Engineer: The target is adenosylcobinamide kinase: MPYENYWVDERTLVVSGDFFGVSTGLLGGWKRVRHAFNHTVSEEFHSMEPAEYLRKVARGYGLKSYFGLLTSVPIEKLSVKGCGEVTVFATAGVMNPNERVGTINIIAVFECRMSRAAMLNAIITATEAKTKALLEEGHNFTGTNTDAVVVLCTQKGGYHRYCGPASEVGQKLWRCAGEAVKDSLARW

The starting binder is: SDEDEMVKKMNSVLKKGSKHSKEQFFRILEMILKAGDVESVEFHAKAMRKFLKILKKEGLDKEESSKELQRILKEFEKFLKKARQ

The two are predicted to dock like this:
């Protein structure tokens, strides 16, 4: 079963737990967090500093301990895929009229223990899976300048030193990230 | 205000959200309480109090989601009372 502690409203996915994580997004890096969110930006975004906007979104949800991601992709395109202890939340899309790719955001939850190296390895594996999904869907690009990955680890359960595509949890991540990106693209 | 924005989000998820989102919204409130950050607990308690007043005015205070929110708010209020001592 996919990781269950999340909810979605008209603009935002909120994922909650007790995580050690790493994020490539705004205000990212290594952090212990209680939440991660992916938010479809409003018109207000264009009149604010991106980090200021992100903090404002978090305040409106009452979140103090978080990683936040921002996208132009509508949140209803969200795909959730679970593979054992790995759950992937993804938004992806091609924005008309110019067929521009909207920011592709991935939040991956690992219900296991991981070394820091494995968590960084997960970013590589997720990015490879995203790229393969885009190419398989007939696109000539591998992402946008703003694509981000959040890796969240509960640090409970079995221990994993690796998250490459041949590793136990890396195979699950590879499959779920690829499927989630393709599914999100197909929701257009 | 930020609390008013949260009330709009509660209204949206509890009236228009999927079954999953409705159920998990309550679980996430419980997680927020367990985490024990006084400011976060206080913020959500204020939002819940405001939203419950709206639901009562709308005649929706007997709905199952309203009752569950009332139960959770009681636990938030208990926590806040202890934290202020």
């Amino acid at each position: 079963m996919p990781y269950e502690n999340y909810w979605v409203d008209e603009r935002t996915l909120v994922v909650s737990g007790d995580f050690f994580g790493v994020s490539t997004g705004l205000l990212g890096g290594w952090k212990r967090v209680r939440h991660a969110f992916n938010h479809t930006v409003s018109e207000e975004f264009h009149s604010m500093e991106p980090a200021e906007y992100l903090r404002k979104v978090a305040r409106g949800y009452g979140l103090k301990s978080y990683f936040g991601l921002l996208t132009s992709v509508p949140i209803e395109k969200l795909s959730v895929k679970g593979c054992g202890e790995v759950t992937v939340f993804a938004t992806a899309g091609v924005m008309n009229p110019n067929e521009r790719v909207g920011t592709i955001n991935i939040i991956a939850v690992f219900e296991c223990r991981m070394s820091r190296a494995a968590m960084l390895n997960a970013i590589i594996t997720a990015t490879e899976a995203k790229t393969k999904a885009l190419l398989e869907e007939g696109h000539n690009f591998t992402g946008t300048n703003t694509d981000a990955v959040v890796v969240l680890c509960t640090q409970k359960g079995g221990y994993h030193r690796y998250c490459g595509p041949a590793s136990e949890v890396g195979q699950k991540l590879w499959r779920c990230a690829g499927e989630a990106v393709k599914d999100s693209l197909a929701r257009w | 205000s930020d609390e008013d924005e949260m009330v709009k989000k509660m209204n949206s998820v509890l009236k228009k959200g999927s079954k999953h989102s409705k159920e998990q919204f309550f679980r996430i409130l419980e997680m927020i309480l367990k985490a024990g950050d006084v400011e976060s607990v206080e913020f959500h308690a204020k939002a819940m109090r405001k939203f419950l007043k709206i639901l009562k005015k709308e005649g929706l205070d007997k709905e199952e989601s309203s009752k569950e929110l009332q139960r959770i708010l009681k636990e938030f209020e208990k926590f806040l009372k202890k934290a202020r001592q």

Analyst: All structures and binding effects here are computed, not measured.

Engineer: Is the D2N variant going to bind the target worse?

Analyst: Yes, it is predicted to bind far worse. In the binder's first helix, D2 lies against target R59 and forms a salt bridge with it. Asparagine keeps the size but removes the charge. Losing that attraction may be the cause, but no reliable pose emerges to confirm it. The starting design remains the baseline.

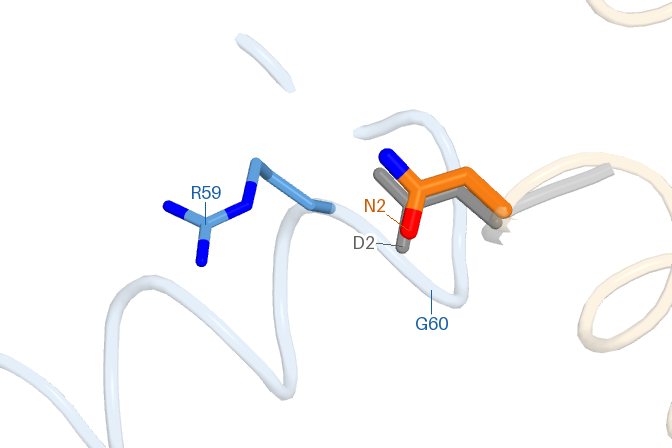
D2N is shown near target R59 and G60, with the old side chain gray, the new one orange and target residues blue. Here and below, any dashes link polar atoms that lie close in one sampled model; a bond that most other predictions lack is treated as absent in the text.

Engineer: I'm tempted to drop M31Q from the panel. Would that mean missing a better binder?

Analyst: No, drop it; predicted binding declines sharply. M31, in the binder's second helix, nestles against target N5, S16 and G17. With glutamine, the binder cannot be placed with confidence. A polar amide may be a poor substitute for methionine's flexible, easily buried side chain.

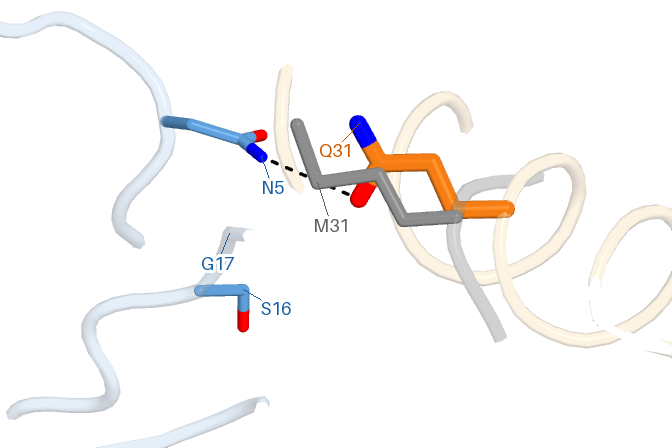
M31Q is shown with target N5, S16 and G17.

Engineer: After I28Y, does the binder bind the target more or less avidly?

Analyst: Apparently neither; predicted binding looks unchanged. I28, in the binder's second helix, touches target Y6, W7 and S16, whereas tyrosine meets W7 and V14 and the pose shifts. Binder K9 gains a salt bridge to target D9, but binder V13 leaves target W7, among other exchanges. The gains and losses may cancel, and the baseline stays.

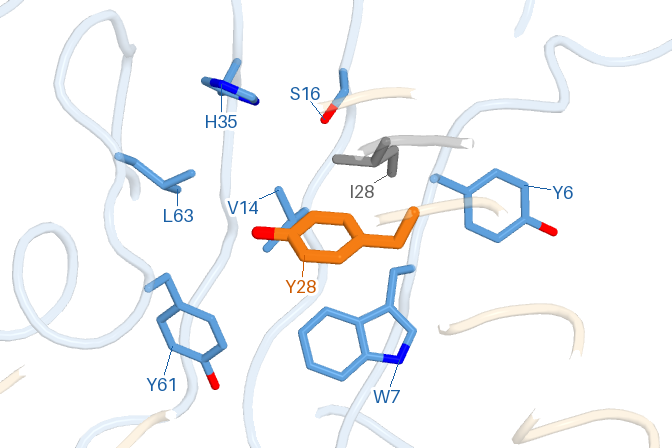
I28Y is shown among target residues including Y6, W7, V14 and S16.

Engineer: Tell me if Q24G compromises binding.

Analyst: It doesn't; it greatly strengthens predicted binding. Q24, in the binder's second helix, rests on target E4, while glycine only grazes E4, Y6 and W7. Binder R27 now lies against target E4 and hydrogen-bonds to its backbone and to N5, although binder H20 loses its bond to the backbone of target Y6. Removing the side chain plausibly makes room for a better fit along this stretch. Q24G enters the baseline.

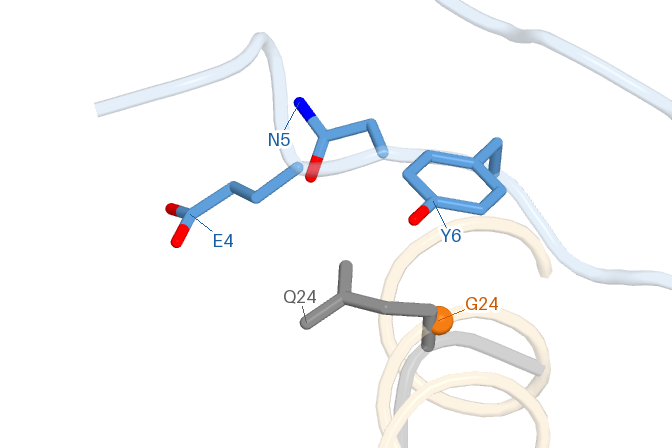
Q24G is shown beside target E4, N5 and Y6.

Engineer: Is the M31N variant going to bind worse than that baseline?

Analyst: Yes, far worse in the prediction. Binder M31 still fits against target N5, S16 and G17, and the asparagine design has no dependable pose. The shorter, polar side chain probably cannot fill the same space. Methionine stays.

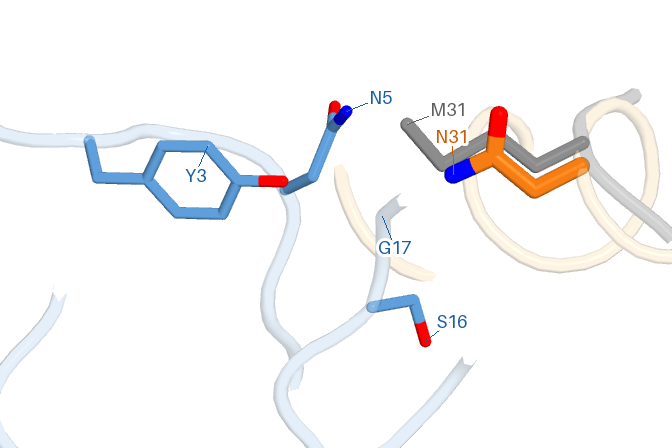
M31N is shown with target Y3, N5, S16 and G17.

Engineer: I'm tempted to skip D2N on the Q24G background. Would I miss a better binder?

Analyst: No, it is expected to bind about the same. Asparagine still touches target R59 without the salt bridge, and binder D37 gains a salt bridge to target K64. The mutation that was so costly earlier is tolerated here, perhaps because the interface with G24 depends less on that charge pair. The baseline keeps D2.

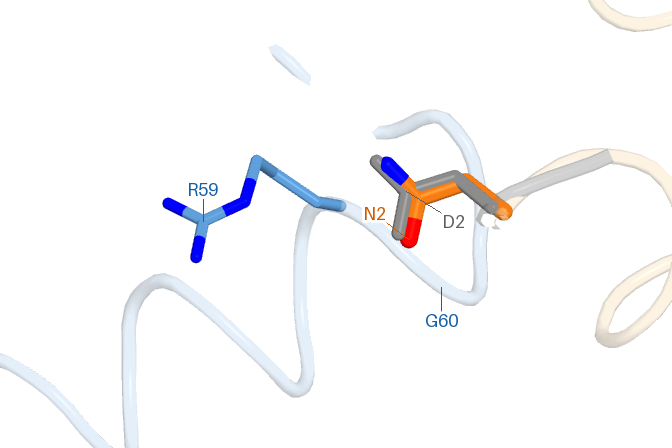
D2N is shown next to target R59 and G60.

Engineer: After S40V, does the binder hold the target more or less avidly?

Analyst: Much more avidly, the prediction suggests. In the baseline, S40 in the binder's third helix hardly reaches target G62. Valine instead sits against target K64, which also gains a salt bridge from binder D37. Its methyl groups may cover the lysine's hydrocarbon stem while leaving the charged tip free to pair. S40V is carried forward.

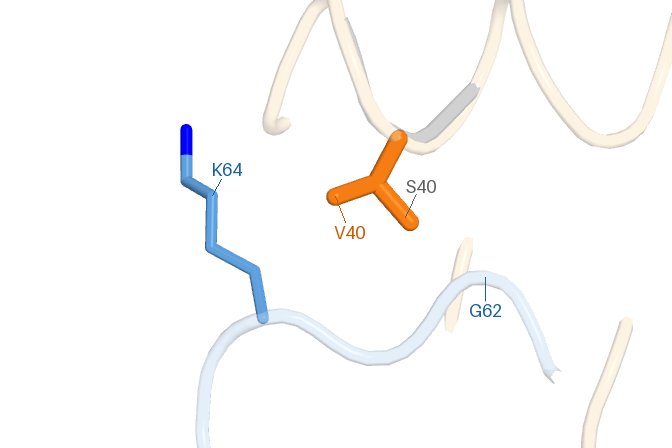
S40V is shown with target G62 and K64.

Engineer: Tell me if H20E compromises binding.

Analyst: No, predicted binding is intact. H20, in the binder's second helix, contacts target E4 and Y6 and hydrogen-bonds to the E4 backbone. Glutamate finds no lasting partner, and the pose shifts. Binder M6 leaves target W7 and Y61, while binder I32 reaches W7 and binder K9 pairs with target D9. The new arrangement may compensate, but the baseline keeps histidine.

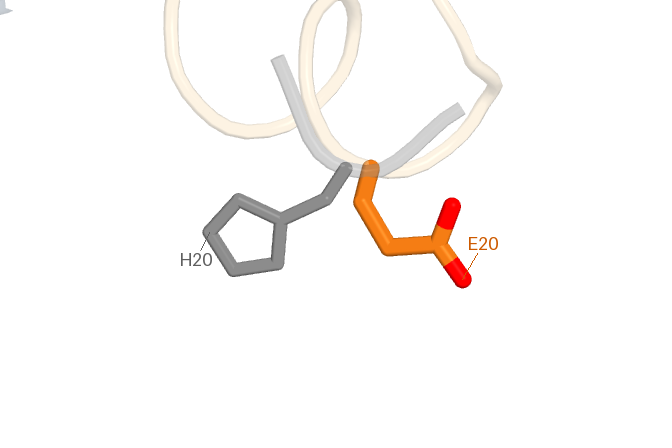
H20E is shown with the old binder laid onto the new pose and no target residue near enough to draw.

Engineer: With Q24G and S40V in place, is M31N going to bind worse?

Analyst: Yes, the computed binding is again far worse. Asparagine gives up methionine's contacts with target N5, S16 and G17 and touches W7 in a shifted pose. The changes elsewhere resemble those tolerated with H20E, which points to the lost methionine packing as the likelier cause. The baseline is unchanged.

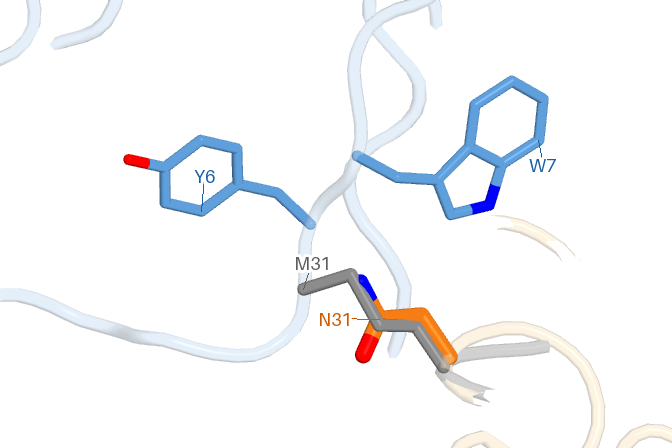
M31N is shown near target Y6 and W7, with the old binder laid onto the new pose.

Engineer: I'm tempted to drop I28F. Would that mean missing a better binder?

Analyst: Yes, keep it; it is predicted to bind better and joins the baseline. Binder I28 touches target N5, Y6, W7 and S16, while phenylalanine keeps W7 and reaches V14, H35 and L63. The ring seems to suit this largely nonpolar patch. Binder H20 and H44 also gain hydrogen bonds to the target backbone, though binder S12 loses its bond to target E10. Tyrosine's earlier lack of benefit could reflect its hydroxyl or the different baseline.

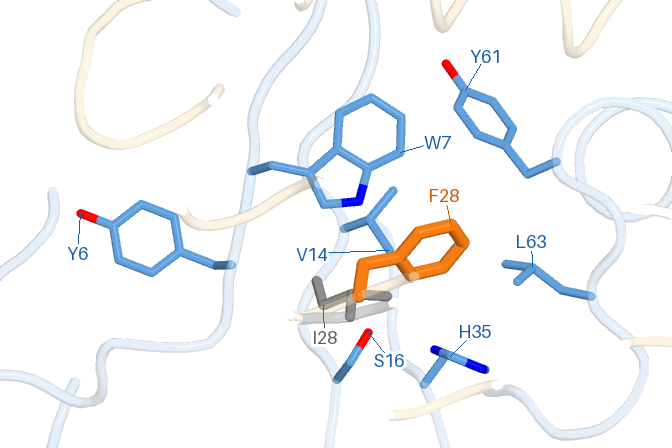
I28F is shown among target residues including W7, V14, H35 and L63.

Engineer: After H44Q, is binding more or less avid?

Analyst: Apparently neither; modelled binding looks unchanged. H44, in the binder's third helix, hydrogen-bonds to the backbone of target Y61 and G62. Glutamine's amide preserves the Y61 bond, which seems sufficient. Histidine stays in the baseline.

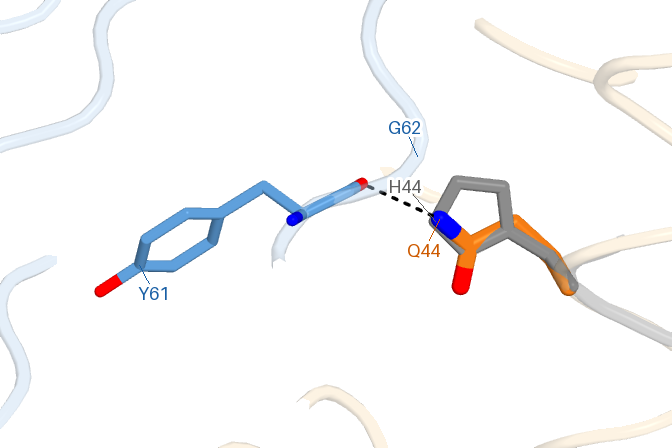
H44Q is shown beside target Y61 and G62.

Engineer: Tell me whether D2W compromises binding.

Analyst: No, binding is predicted to hold at about the same level. Tryptophan forfeits the salt bridge with target R59 but spreads across K56, R59 and G60. Broader packing may make up for the missing charge. With no clear gain, the mutation is left out.

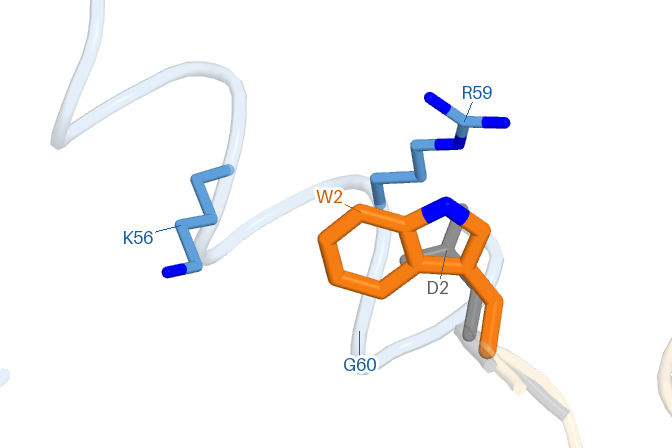
D2W is shown with target K56, R59 and G60.

Engineer: Is the M31R variant going to bind the target worse?

Analyst: No, about equally, by prediction. Arginine loses methionine's contact with target N5 but keeps S16 and G17. Its long hydrocarbon stem may stand in for methionine in a way the amides could not, although those were on earlier baselines. The position can evidently accept a polar tip, but the baseline retains M31.

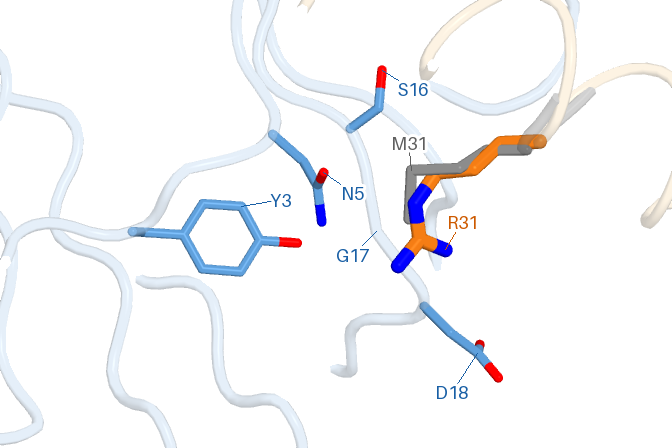
M31R is shown with target Y3, N5, S16, G17 and D18.

Engineer: If I drop M6L from the panel, do I miss a better binder?

Analyst: No, its predicted binding is about the same. M6, in the binder's first helix, touches target W7 and Y61, while leucine reaches only Y61. A shorter nonpolar side chain appears adequate here. The baseline keeps methionine.

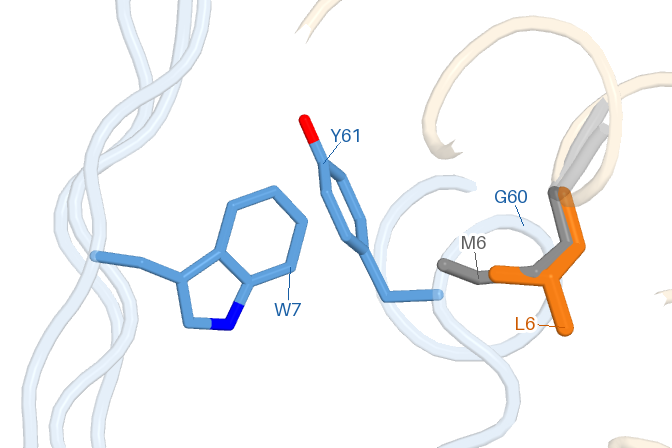
M6L is shown near target W7, G60 and Y61.

Engineer: After H44W, does the binder bind more or less avidly?

Analyst: Less avidly, it seems from the prediction. Tryptophan leans on target Y61 and keeps the hydrogen bond to its backbone, but loses the bond to G62. Glutamine loses that too without harm, so bulk is the likelier problem. Despite some new contacts elsewhere, binder D2 separates from target R59, and binder H20 loses its bond to the backbone of target Y6. Histidine stays.

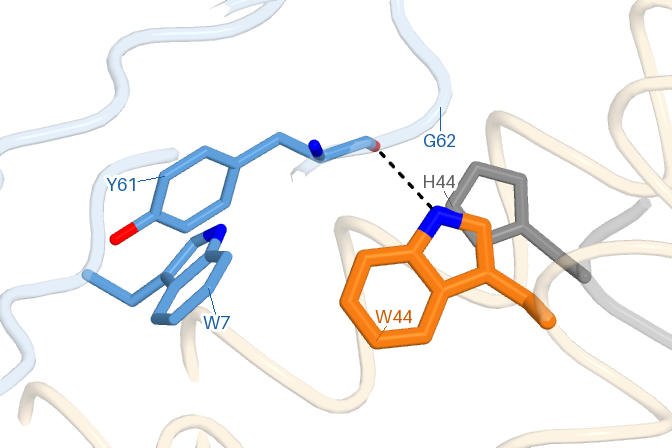
H44W is shown with target W7, Y61 and G62.

Engineer: Tell me if E5L compromises binding.

Analyst: No, computed binding is essentially unchanged. E5, in the binder's first helix, just brushes target G60, and leucine makes fuller contact there. Binder R27 meanwhile trades its hydrogen bond to target N5 for a salt bridge with E4. The added packing brings no evident advantage, so the baseline stands.

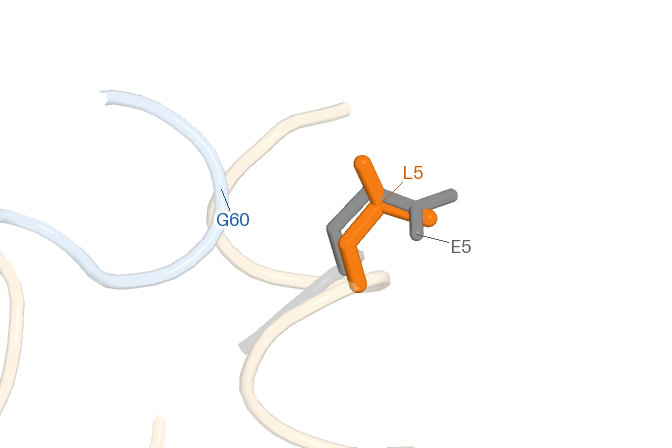
E5L is shown beside target G60.

Engineer: Is the K9Q variant going to bind worse?

Analyst: No, it is expected to bind about equally. K9, in the binder's first helix, lies along target G60 and Y61, and glutamine keeps Y61 while exchanging G60 for D9. Binder M6 and S12 gain hydrogen bonds to the backbone of target G60 and E10, respectively. The positive charge seems dispensable, but the mutation is not carried forward.

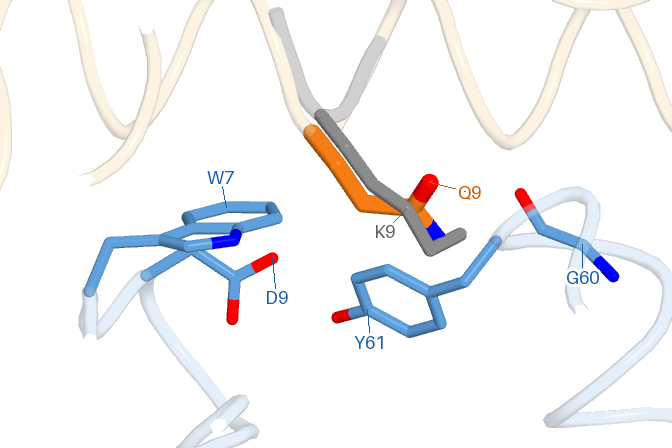
K9Q is shown with target W7, D9, G60 and Y61.

Engineer: I'm tempted to drop F25M. Would I be missing a better binder?

Analyst: No, predicted binding is about the same. F25, in the binder's second helix, rests against target W7, and so does methionine, with modest contact changes along the first helix. Nonpolar contact may matter more here than an aromatic ring. The baseline keeps phenylalanine.

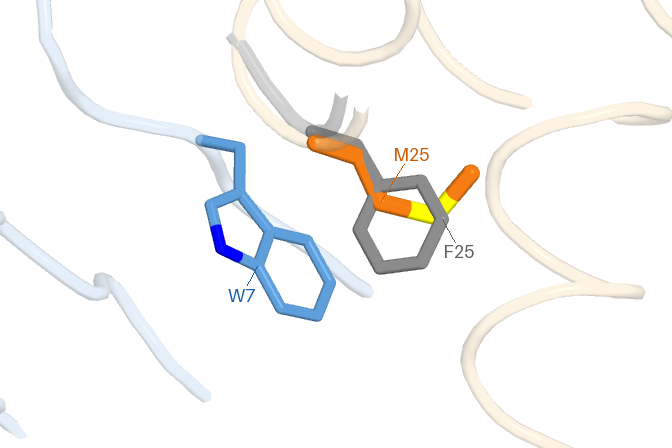
F25M is shown next to target W7.

Engineer: Which design is best overall?

Analyst: The one carrying Q24G, I28F and S40V, which has a confidently modelled interface and is predicted to bind far better than the start: SDEDEMVKKMNSVLKKGSKHSKEGFFRFLEMILKAGDVEVVEFHAKAMRKFLKILKKEGLDKEESSKELQRILKEFEKFLKKARQ

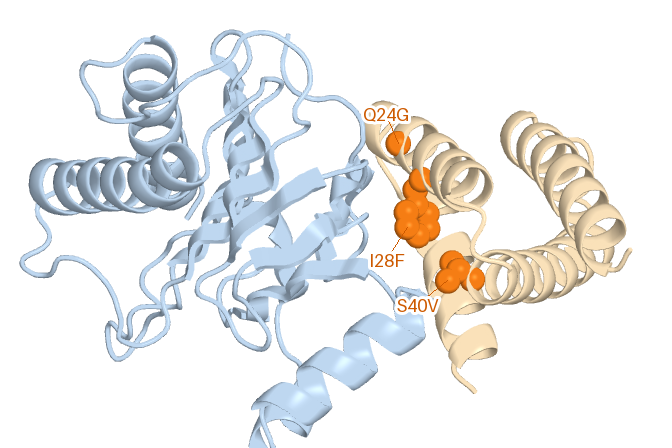
The whole complex is shown with the target pale blue, the binder pale orange and the side chains that differ from the start as orange spheres.

Engineer: What does this target want from a binder?

Analyst: The predictions favor nonpolar packing around target W7, supplied by binder M6, V13, F25 and F28, with the F28 ring extending to target V14, H35 and L63. They favor glycine over glutamine at binder position 24, apparently so that R27 can engage target E4 and N5. At target K64, they favor valine at binder position 40 alongside the acidic D37 and E39. Binder position 31 suits methionine or arginine against target S16 and G17, and position 44 suits histidine or glutamine bonding to the backbone of target Y61.

They argue against asparagine or glutamine at binder position 31 and tryptophan at 44. Binder positions 5, 6, 9, 20 and 25 tolerate the mutations tried without a predicted gain. Take care with binder D2, since removing its charge is predicted to be very costly in the starting design and about neutral in the improved ones.